Engineer: The target is ribosomal protein S18-alanine N-acetyltransferase from Actinomycetes: MRTAADRPAGVGSRAVVRPMRWQDLAQVTALEERLYPDSAWSPAMWWGELAARPRRHYLVVDLDPDSPRPVVAGYAGLTLAGHTADVMTIGVDPAQRGLGRGGELLSALHEHARGRGAREMLLEVRADNRAALALYAAHGYRTVSVRRGYYQPAGVDAIVQRHELSGGPALTGD

The starting nanobody, numbered sequentially along its chain, is: QVQLVETGGGLVQPGGSLRLSCTASGFTSGFARMTWYRQAPGKQRELVAVISRRGGGTNYTDSVRGRFTISRDNTKNMVYLQMNSLKPEDTAVYYCNVEYDDSWGQGTQVTVSS

Computed backbone of the complex, before any changes:
């Protein structure tokens, strides 16, 4: 196995993916506004997502987990509906792109969903997002639907994809 | 828990316009795909339009494409359906709904009649 530079830290020793906490929200909302300046989710909406556990589950990438001041470089979350999990969002700091952060977040979402008894994970992605499509293909996603002209005004299709969560455990009592 | 209230329906002549609003309460409504449905008398409820979680993606049933526009304002937790060039066949009770939620509001009646 090769472990090329898949762990460059921004600050501190190593990065981890961990549950999002209310203390992360200042950094999450700041990153959200940089990634989605016209459609950022508000701080109140983010508080609502944290309060909606276990139906909603959110994670962050923390570049400095040993510090009392975390450095949030990415976030992701899912919703659970019976045996289906659906990716709500995945956002990665542009400075951390190309370092595997999206895959780390996605794998952690799969692990959580599997532990909650989900049998499948769904997501929706722009047809012109080559990097995301490549990531999802590498994680076993397959296209199940195309929503033509979904993203306006440009008319970009949305690709709906599904990954089967094999070996899913029995539902926990959380 | 999501609570949905639809408003803006009414009686309008063919060719007219209406703007429906969906007010969602609860913190999760702003992060969800939202769908407008309609139900004409004696018919099954049918999908009209869907909007993505961030508002940049939309899709429509063929019979309303080009005439109806779904939009959202996440700062107000509001979803809208602008209906132009209305036809008698658009007469129905219109409902909004949140993905993965079985709850329904009371809907808003749209009647297109000369």
């Amino acid at each position: 196995m090769r472990t090329a530079a898949d762990r460059p830290a921004g600050v501190g020793s190593r990065a981890v993916v961990r549950p999002m906490r209310w203390q992360d929200l200042a950094q999450v909302t700041a990153l959200e506004e940089r990634l989605y300046p016209d459609s950022a989710w508000s701080p109140a909406m983010w508080w609502g997502e944290l309060a909606a556990r276990p139906r909603r589950h959110y994670l962050v990438v923390d570049l400095d987990p040993d510090s009392p001041r975390p450095v949030v470089a990415g976030y992701a979350g899912l919703t659970l509906a019976g045996h289906t999990a659906d990716v709500m969002t995945i956002g990665v700091d542009p400075a951390q792109r190309g370092l595997g952060r999206g895959g780390e977040l996605l794998s952690a979402l799969h692990e959580h969903a599997r532990g909650r008894g989900a049998r499948e994970m769904l997501l929706e992605v722009r047809a012109d997002n080559r990097a995301a499509l490549a990531l999802y293909a590498a994680h076993g996603y397959r296209t199940v639907s195309v929503r033509r002209g979904y993203y306006q005004p440009a008319g970009v299709d949305a690709i709906v994809q599904r990954h089967e969560l094999s070996g899913g455990p029995a539902l926990t009592g959380d | 828990q999501v609570q949905l209230v639809e408003t803006g329906g009414g009686l309008v002549q063919p060719g007219g316009s209406l703007r429906l609003s969906c007010t969602a309460s609860g913190f999760t409504s702003g992060f969800a795909r939202m769908t407008w449905y309609r139900q004409a008398p004696g018919k099954q409820r049918e999908l009209v339009a869907v909007i993505s979680r961030r508002g940049g993606g939309t899709n429509y049933t063929d019979s309303v494409r080009g005439r109806f526009t779904i939009s959202r304002d996440n700062t107000k937790n509001m979803v809208y359906l602008q209906m132009n060039s209305l036809k008698p066949e658009d007469t129905a009770v219109y409902y909004c709904n949140v993905e993965y939620d079985d709850s329904w509001g009371q809907g808003t009646q749209v009647t297109v009649s000369s």

All structures and binding effects here are predicted rather than measured, and may be mistaken.

The first step is G30P+S52T. The binder's Gly30, in CDR1, grazes target Trp41 and Met45, while Ser52, in CDR2, rests against target Tyr150. Is this likely to hurt the interaction?

Analyst: Yes, it is predicted to hurt badly, leaving no reliable binding mode. Proline may restrict the loop, or branched threonine may crowd Tyr150. The starting design remains the parent.

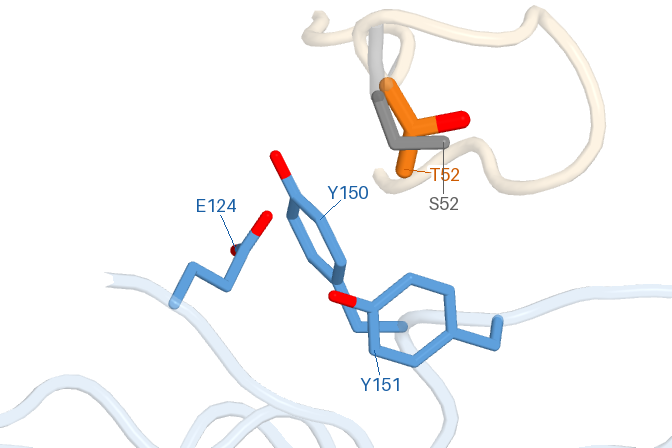
S52T near target Glu124, Tyr150 and Tyr151, with the old side chain gray, the new one orange and target residues blue. These views use one predicted model apiece and draw its polar contacts as dashes; the text follows the consensus of the predictions, so the two can differ.

Engineer: In CDR1, Phe31 lies against target Trp41, Trp46 and Glu49, and Ala32 brushes target Arg56. Would F31R+A32G be expected to raise or lower binding?

Analyst: It is predicted to raise it, so this becomes the parent. Arg31 forms a salt bridge with Glu49, hydrogen-bonds to the target's Gly48 backbone and packs against Met45, while binder Tyr100 gains contact with target Thr84. The charge pairing may outweigh repulsion from target Arg56, though Gly32 could also contribute.

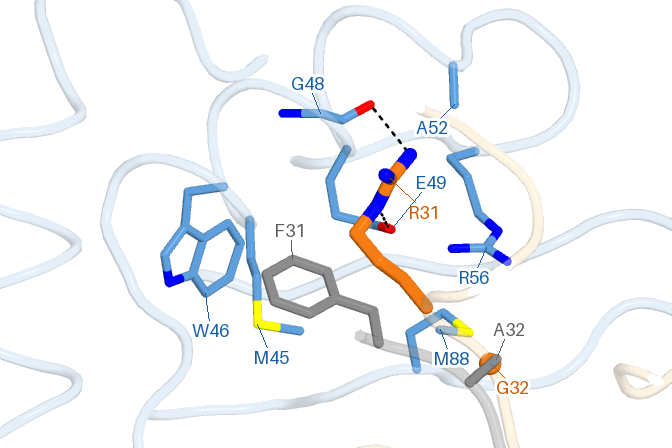
F31R+A32G near target Met45, Gly48, Glu49 and Arg56.

Engineer: Ser52 contacts target Tyr150, and Asn59, also in CDR2, skims target Arg147, Arg148 and Tyr150. How does S52R+N59L alter recognition?

Analyst: Predicted recognition worsens sharply, with no dependable placement, and the parent stays. Arginine may be too bulky at 52, but this pair can't separate its effect from leucine's.

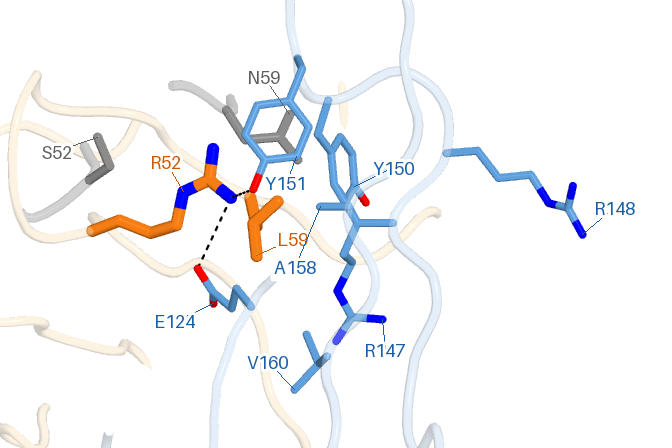
S52R+N59L near target Glu124, Arg147 and Tyr150.

Engineer: Val50 in CDR2 only just reaches target Tyr150. Would the V50L variant outcompete the parent?

Analyst: Yes, it is predicted to, and it becomes the parent. Leu50 packs against Tyr150, and binder Arg31 picks up target Trp41. The longer hydrophobic side chain probably closes a gap beside the tyrosine ring.

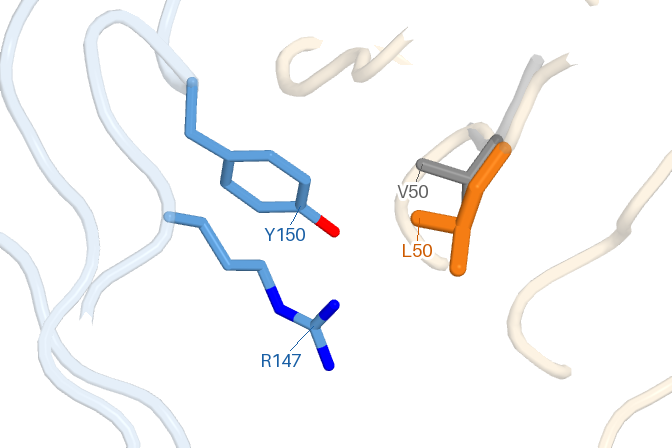
V50L near target Arg147 and Tyr150.

Engineer: Ser52 sits against target Tyr150. CDR2's Arg54 pairs with target Glu32, lies against Tyr36 and Trp41, and hydrogen-bonds to Thr89. Briefly, how does S52I+R54V change predicted binding?

Analyst: It erodes predicted binding severely, with no credible complex, so the parent is kept. Valine cannot supply arginine's charge or reach, and isoleucine may crowd position 52. Either could be enough.

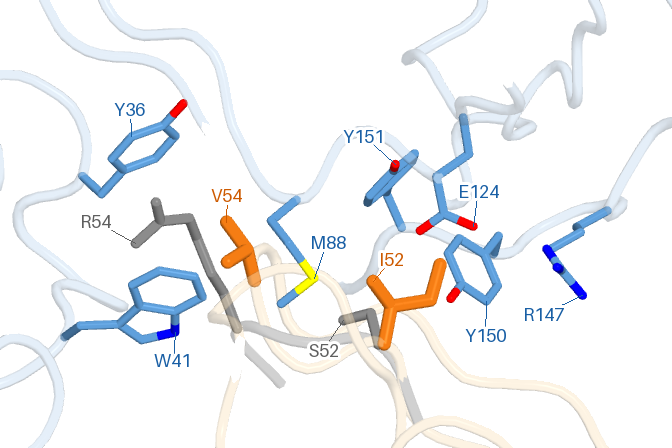
S52I+R54V laid onto the parent's pose, near target Tyr36, Trp41 and Tyr150.

Engineer: Next is R33N+L50K+R53Y+N59Y. CDR1's Arg33 forms salt bridges with target Asp86 and Glu124. CDR2's Arg53 engages target Asp86, Met88 and the Val87 backbone, while Leu50 and Asn59 contact Tyr150. Is this expected to compromise binding?

Analyst: Yes, heavily in the prediction, which finds no convincing arrangement. The parent stands. Removing the arginines that face the acidic strand residues is a plausible cause, though no substitution is isolated.

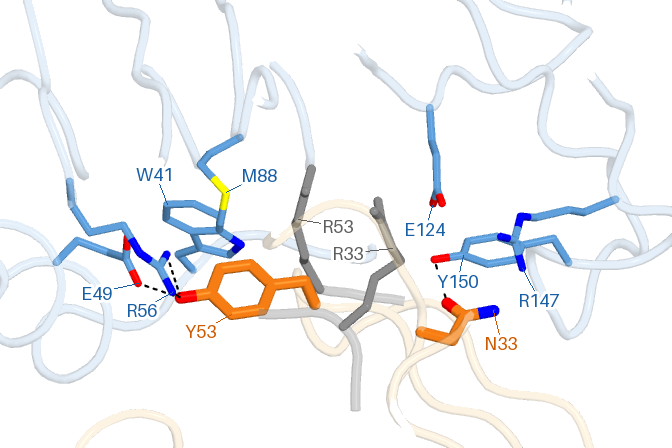
R33N and R53Y near target Trp41, Met88, Glu124 and Arg147.

Engineer: Tyr100 in CDR3 lies against target Thr79, Ala81, Thr84 and Asp86, and hydrogen-bonds to Asp86. Is Y100F likely to hurt?

Analyst: Yes, a large loss is predicted, and we keep tyrosine. Phe100 retains most of the packing and makes a backbone hydrogen bond to target Arg55, but loses Thr84 and the bond to Asp86. Binder Arg31 also loses target Trp41. The hydroxyl probably anchors the ring to Asp86.

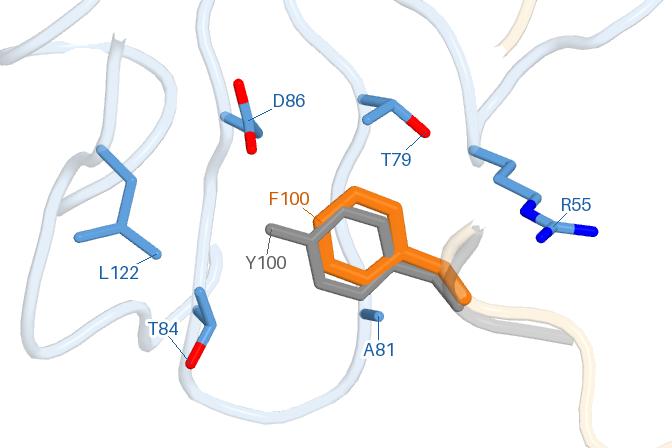
Y100F near target Thr79, Ala81, Thr84 and Asp86.

Engineer: Gly56 in CDR2 makes a backbone-to-backbone hydrogen bond with target Gln152. Is G56R predicted to raise or lower binding?

Analyst: It is expected to lower it by a lot, so the parent is unchanged. The variant has no trustworthy placement, leaving no contacts to explain why.

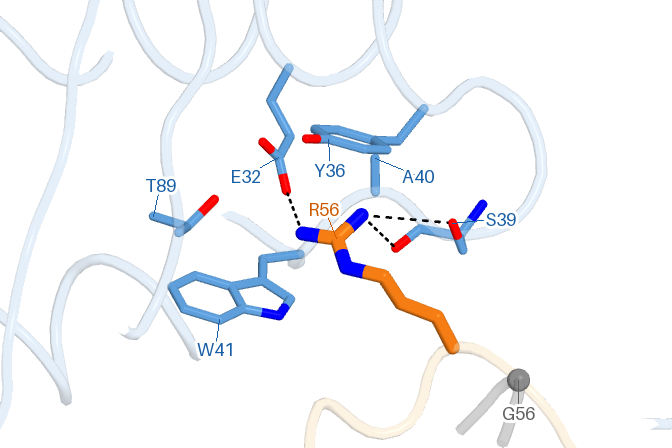
G56R near target Glu32, Tyr36 and Trp41.

Engineer: The parent's Asn59 rests on target Tyr150. How does N59V alter recognition?

Analyst: Predicted recognition is essentially unchanged, and the parent stays. Val59 keeps Tyr150 and adds target Arg147, while binder Arg33 packs against Glu124, without a clear benefit. Asparagine's polar group seems dispensable here.

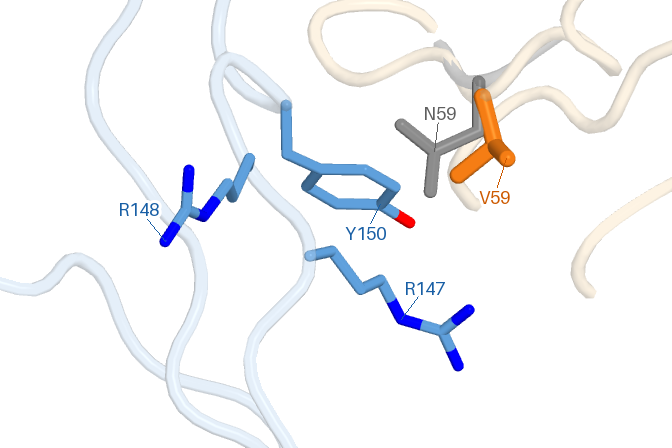
N59V near target Arg147, Arg148 and Tyr150.

Engineer: Take S29F+R31V+G56R+N59V. CDR1's Ser29 has no lasting contact. Arg31 touches target Trp41, Met45 and Gly48 and pairs with Glu49, close to target Arg56. Gly56 bonds to target Gln152, and Asn59 meets Tyr150. Would this variant outcompete the parent?

Analyst: Yes, in the prediction it would, and all four substitutions carry forward. Val31 packs against Trp41, Met45 and Glu49, giving up the salt bridge but also the nearby like charge. Binder Arg56 keeps the Gln152 bond and gains a salt bridge with target Asp38. Val59 stays on Tyr150, and Phe29 makes no stable contact. No single substitution can take the credit. Since G56R fares poorly alone, its effect apparently depends on the accompanying changes.

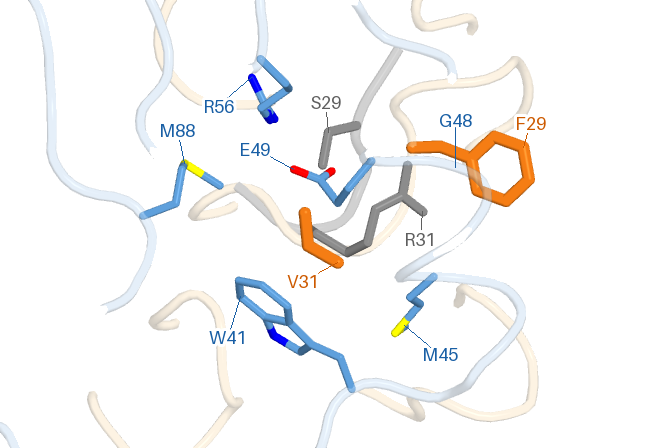
S29F and R31V near target Trp41, Met45 and Glu49.

Engineer: Arg53 engages target Trp41, Asp86, Val87 and Met88, and Arg54 engages Glu32, Tyr36, Trp41 and Thr89. What is R53Q+R54Y expected to do to binding?

Analyst: It erodes predicted binding drastically, with no well-defined complex, and the parent holds. Both replacements are neutral, so losing the salt bridges to Asp86 and Glu32 is a likely explanation.

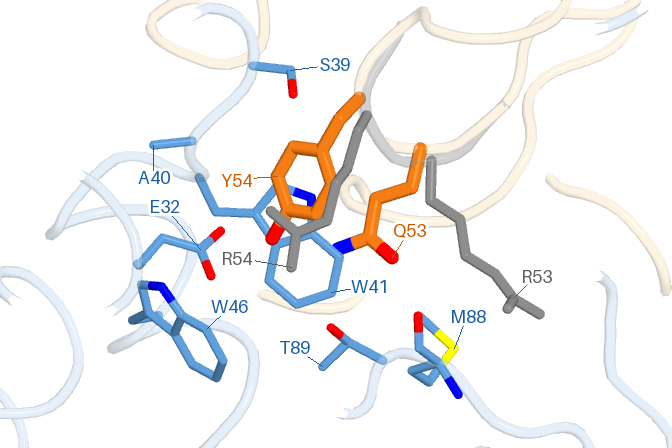
R53Q+R54Y laid onto the parent's pose, near target Glu32, Trp41, Met88 and Thr89.

Engineer: Ser52 still lies against target Tyr150. Does S52N compromise modelled binding?

Analyst: Yes, substantially in the prediction, so serine stays. Asn52 still contacts Tyr150, but the binder shifts on the target. Even a modestly larger polar side chain seems hard to accommodate.

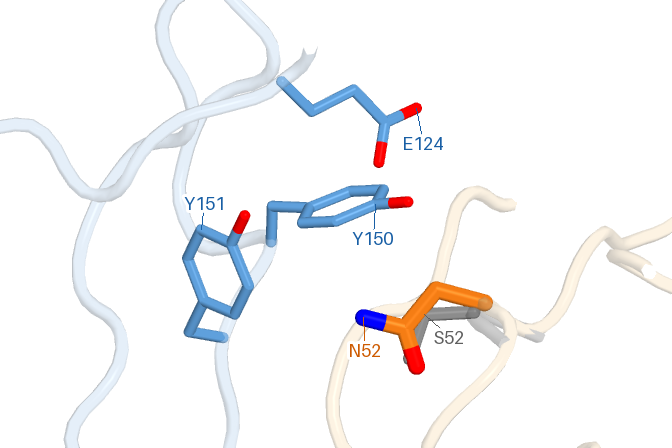
S52N near target Glu124, Tyr150 and Tyr151.

Engineer: Arg53 pairs with target Asp86, packs against Met88, and hydrogen-bonds to the Val87 backbone and, through its own backbone, to Trp41. Is R53T likely to hurt?

Analyst: Yes, it is expected to hurt a great deal, and we keep arginine. Thr53 merely brushes Trp41 and Met88, and binder Val31's new contact with Met88 doesn't compensate. Reaching Asp86 and Val87 appears to take a long, positively charged side chain.

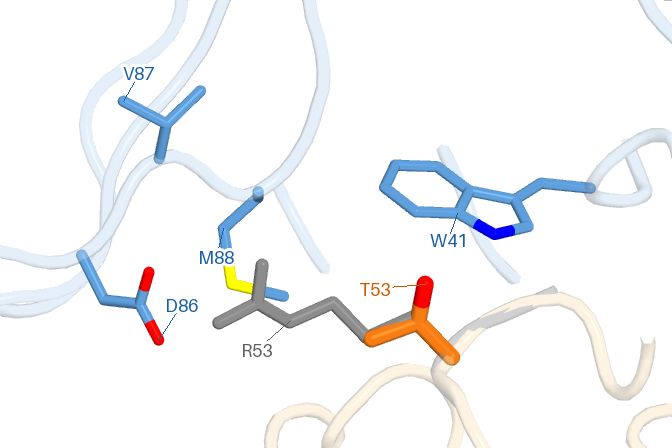
R53T near target Trp41, Asp86, Val87 and Met88.

Engineer: Val31 touches target Trp41, Met45 and Glu49. Tyr100 covers target Thr79, Ala81 and Thr84 and bonds to Asp86. Would V31A+Y100V be expected to raise or lower binding?

Analyst: It is predicted to lower it, and the parent remains. Ala31 keeps Trp41 and Glu49, adding a backbone hydrogen bond to the latter, but loses Met45. Val100 has no persistent contact. Both smaller side chains may contribute, although the contacts don't explain why the drop is milder than with Y100F.

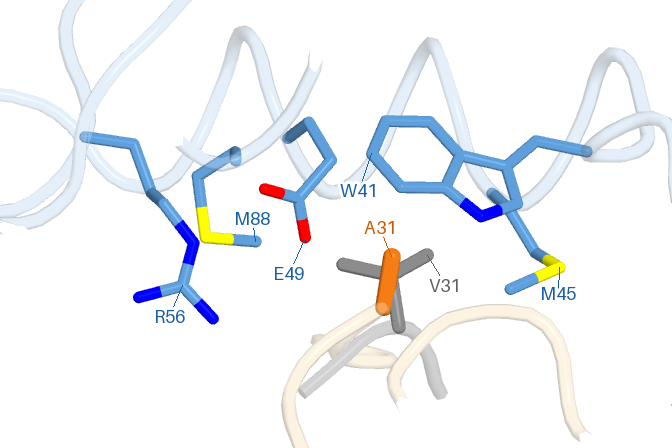
V31A near target Trp41, Met45 and Glu49.

Engineer: Leu50 packs against target Tyr150. How does L50P alter recognition?

Analyst: Predicted recognition worsens greatly, with no reliable docking, so leucine stays. Proline lacks both leucine's reach and a backbone amide hydrogen, and may distort the strand leading into CDR2.

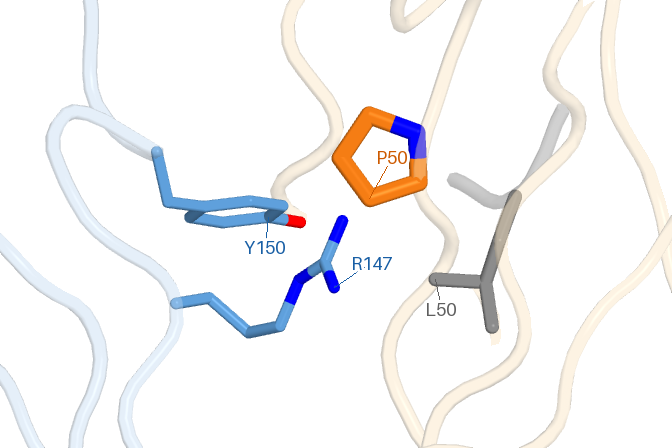
L50P near target Arg147 and Tyr150.

Engineer: With Ser52 resting on target Tyr150, would S52I alone outcompete the parent?

Analyst: No, it is predicted to lose by a wide margin, and it isn't kept. No convincing complex emerges even with Arg54 intact. Every replacement tried at 52 is larger than serine, which suggests a tight space.

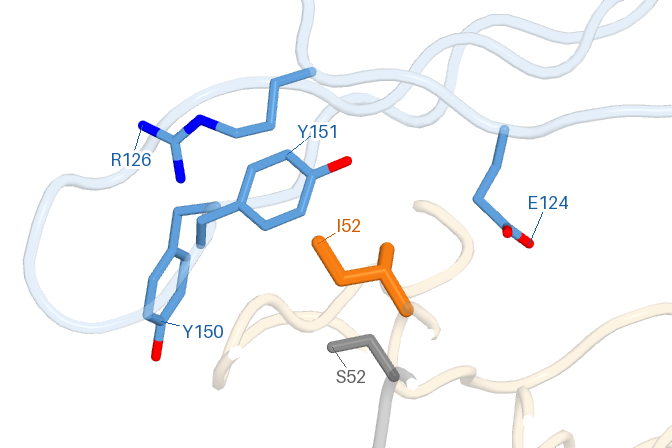
S52I near target Glu124, Tyr150 and Tyr151.

Engineer: Consider V31F+R53Y+G57L+Y100W. Val31 contacts target Trp41, Met45 and Glu49, Arg53 and Tyr100 both bond to target Asp86, and CDR2's Gly57 grazes Tyr150 and Tyr151. Briefly, how does computed binding change?

Analyst: Predicted binding erodes steeply, without a dependable placement, and the parent stays. Added bulk and disrupted bonding to Asp86 are both candidates, but can't be separated.

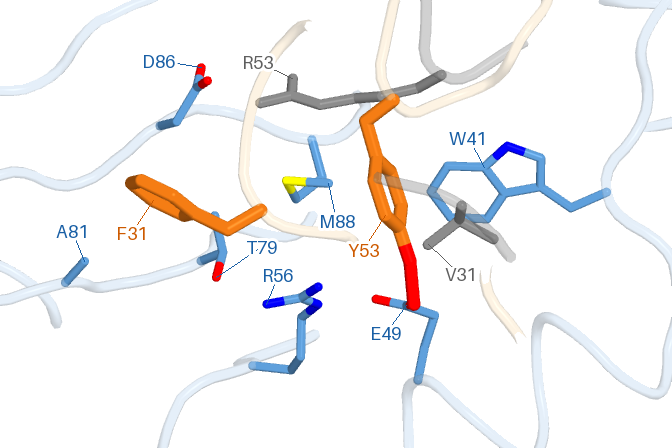
V31F and R53Y near target Trp41, Glu49, Asp86 and Met88.

Engineer: Arg33 pairs with target Asp86 and Glu124, and Arg54 with Glu32. Leu50 rests on target Tyr150, which Gly57 lightly touches. Is R33L+L50D+R54P+G57P expected to compromise binding?

Analyst: Yes, severely in the prediction, with no credible binding mode, so it is dropped. It removes both arginines' charges, puts an acid beside Tyr150 and adds prolines that could reshape CDR2. Any of these might be responsible.

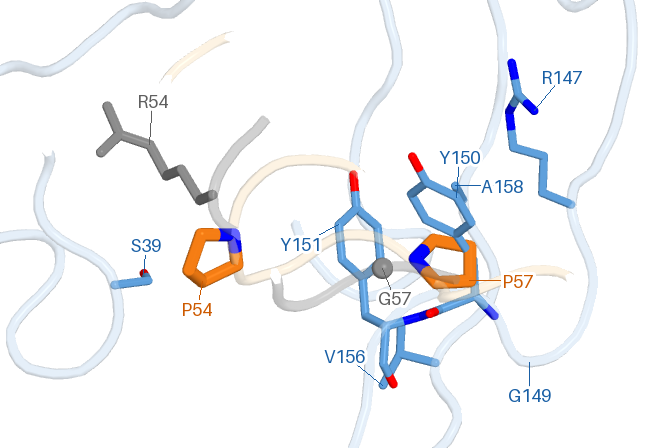
R54P and G57P laid onto the parent's pose, near target Ser39, Tyr150 and Tyr151.

Engineer: Which design is best overall?

Analyst: The parent from step ten, carrying S29F+F31V+A32G+V50L+G56R+N59V relative to the start. It is predicted to bind far better, with a confidently modelled interface: QVQLVETGGGLVQPGGSLRLSCTASGFTFGVGRMTWYRQAPGKQRELVALISRRGRGTVYTDSVRGRFTISRDNTKNMVYLQMNSLKPEDTAVYYCNVEYDDSWGQGTQVTVSS

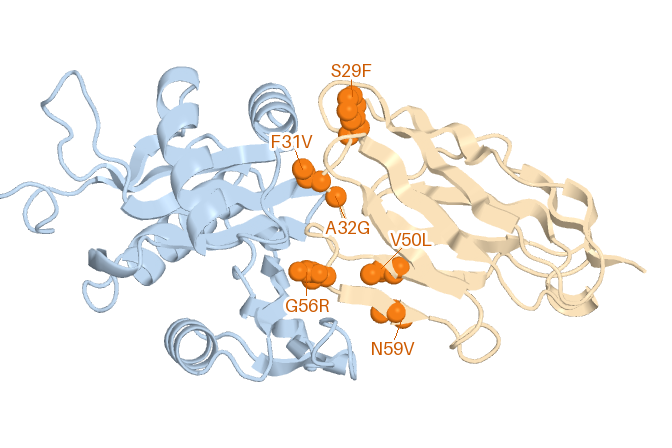
The final complex, with the target pale blue, the binder pale orange and side chains that differ from the start as orange spheres.

Engineer: What does this target want from a binder?

Analyst: The predictions favor arginines facing its acidic residues: binder Arg53 at Asp86, Arg33 at Asp86 and Glu124, and Arg54 at Glu32. Only Arg53 is tested alone. Binder Arg56 reaches target Asp38, but is favored only alongside other substitutions. Position 100 prefers tyrosine, whose ring packs on the target's strands while its hydroxyl probably holds Asp86.

Around target Tyr150, the predictions favor leucine at binder position 50, a small serine at 52 and either asparagine or valine at 59, with the backbones of binder residues 56 and 58 bonding to target Gln152 and Tyr150. Position 31, facing target Trp41, Met45 and Glu49, is more permissive, accommodating arginine or valine. The predictions argue against enlarging Ser52, removing the arginines at 33, 53 and 54, losing Tyr100's hydroxyl or putting proline at 50.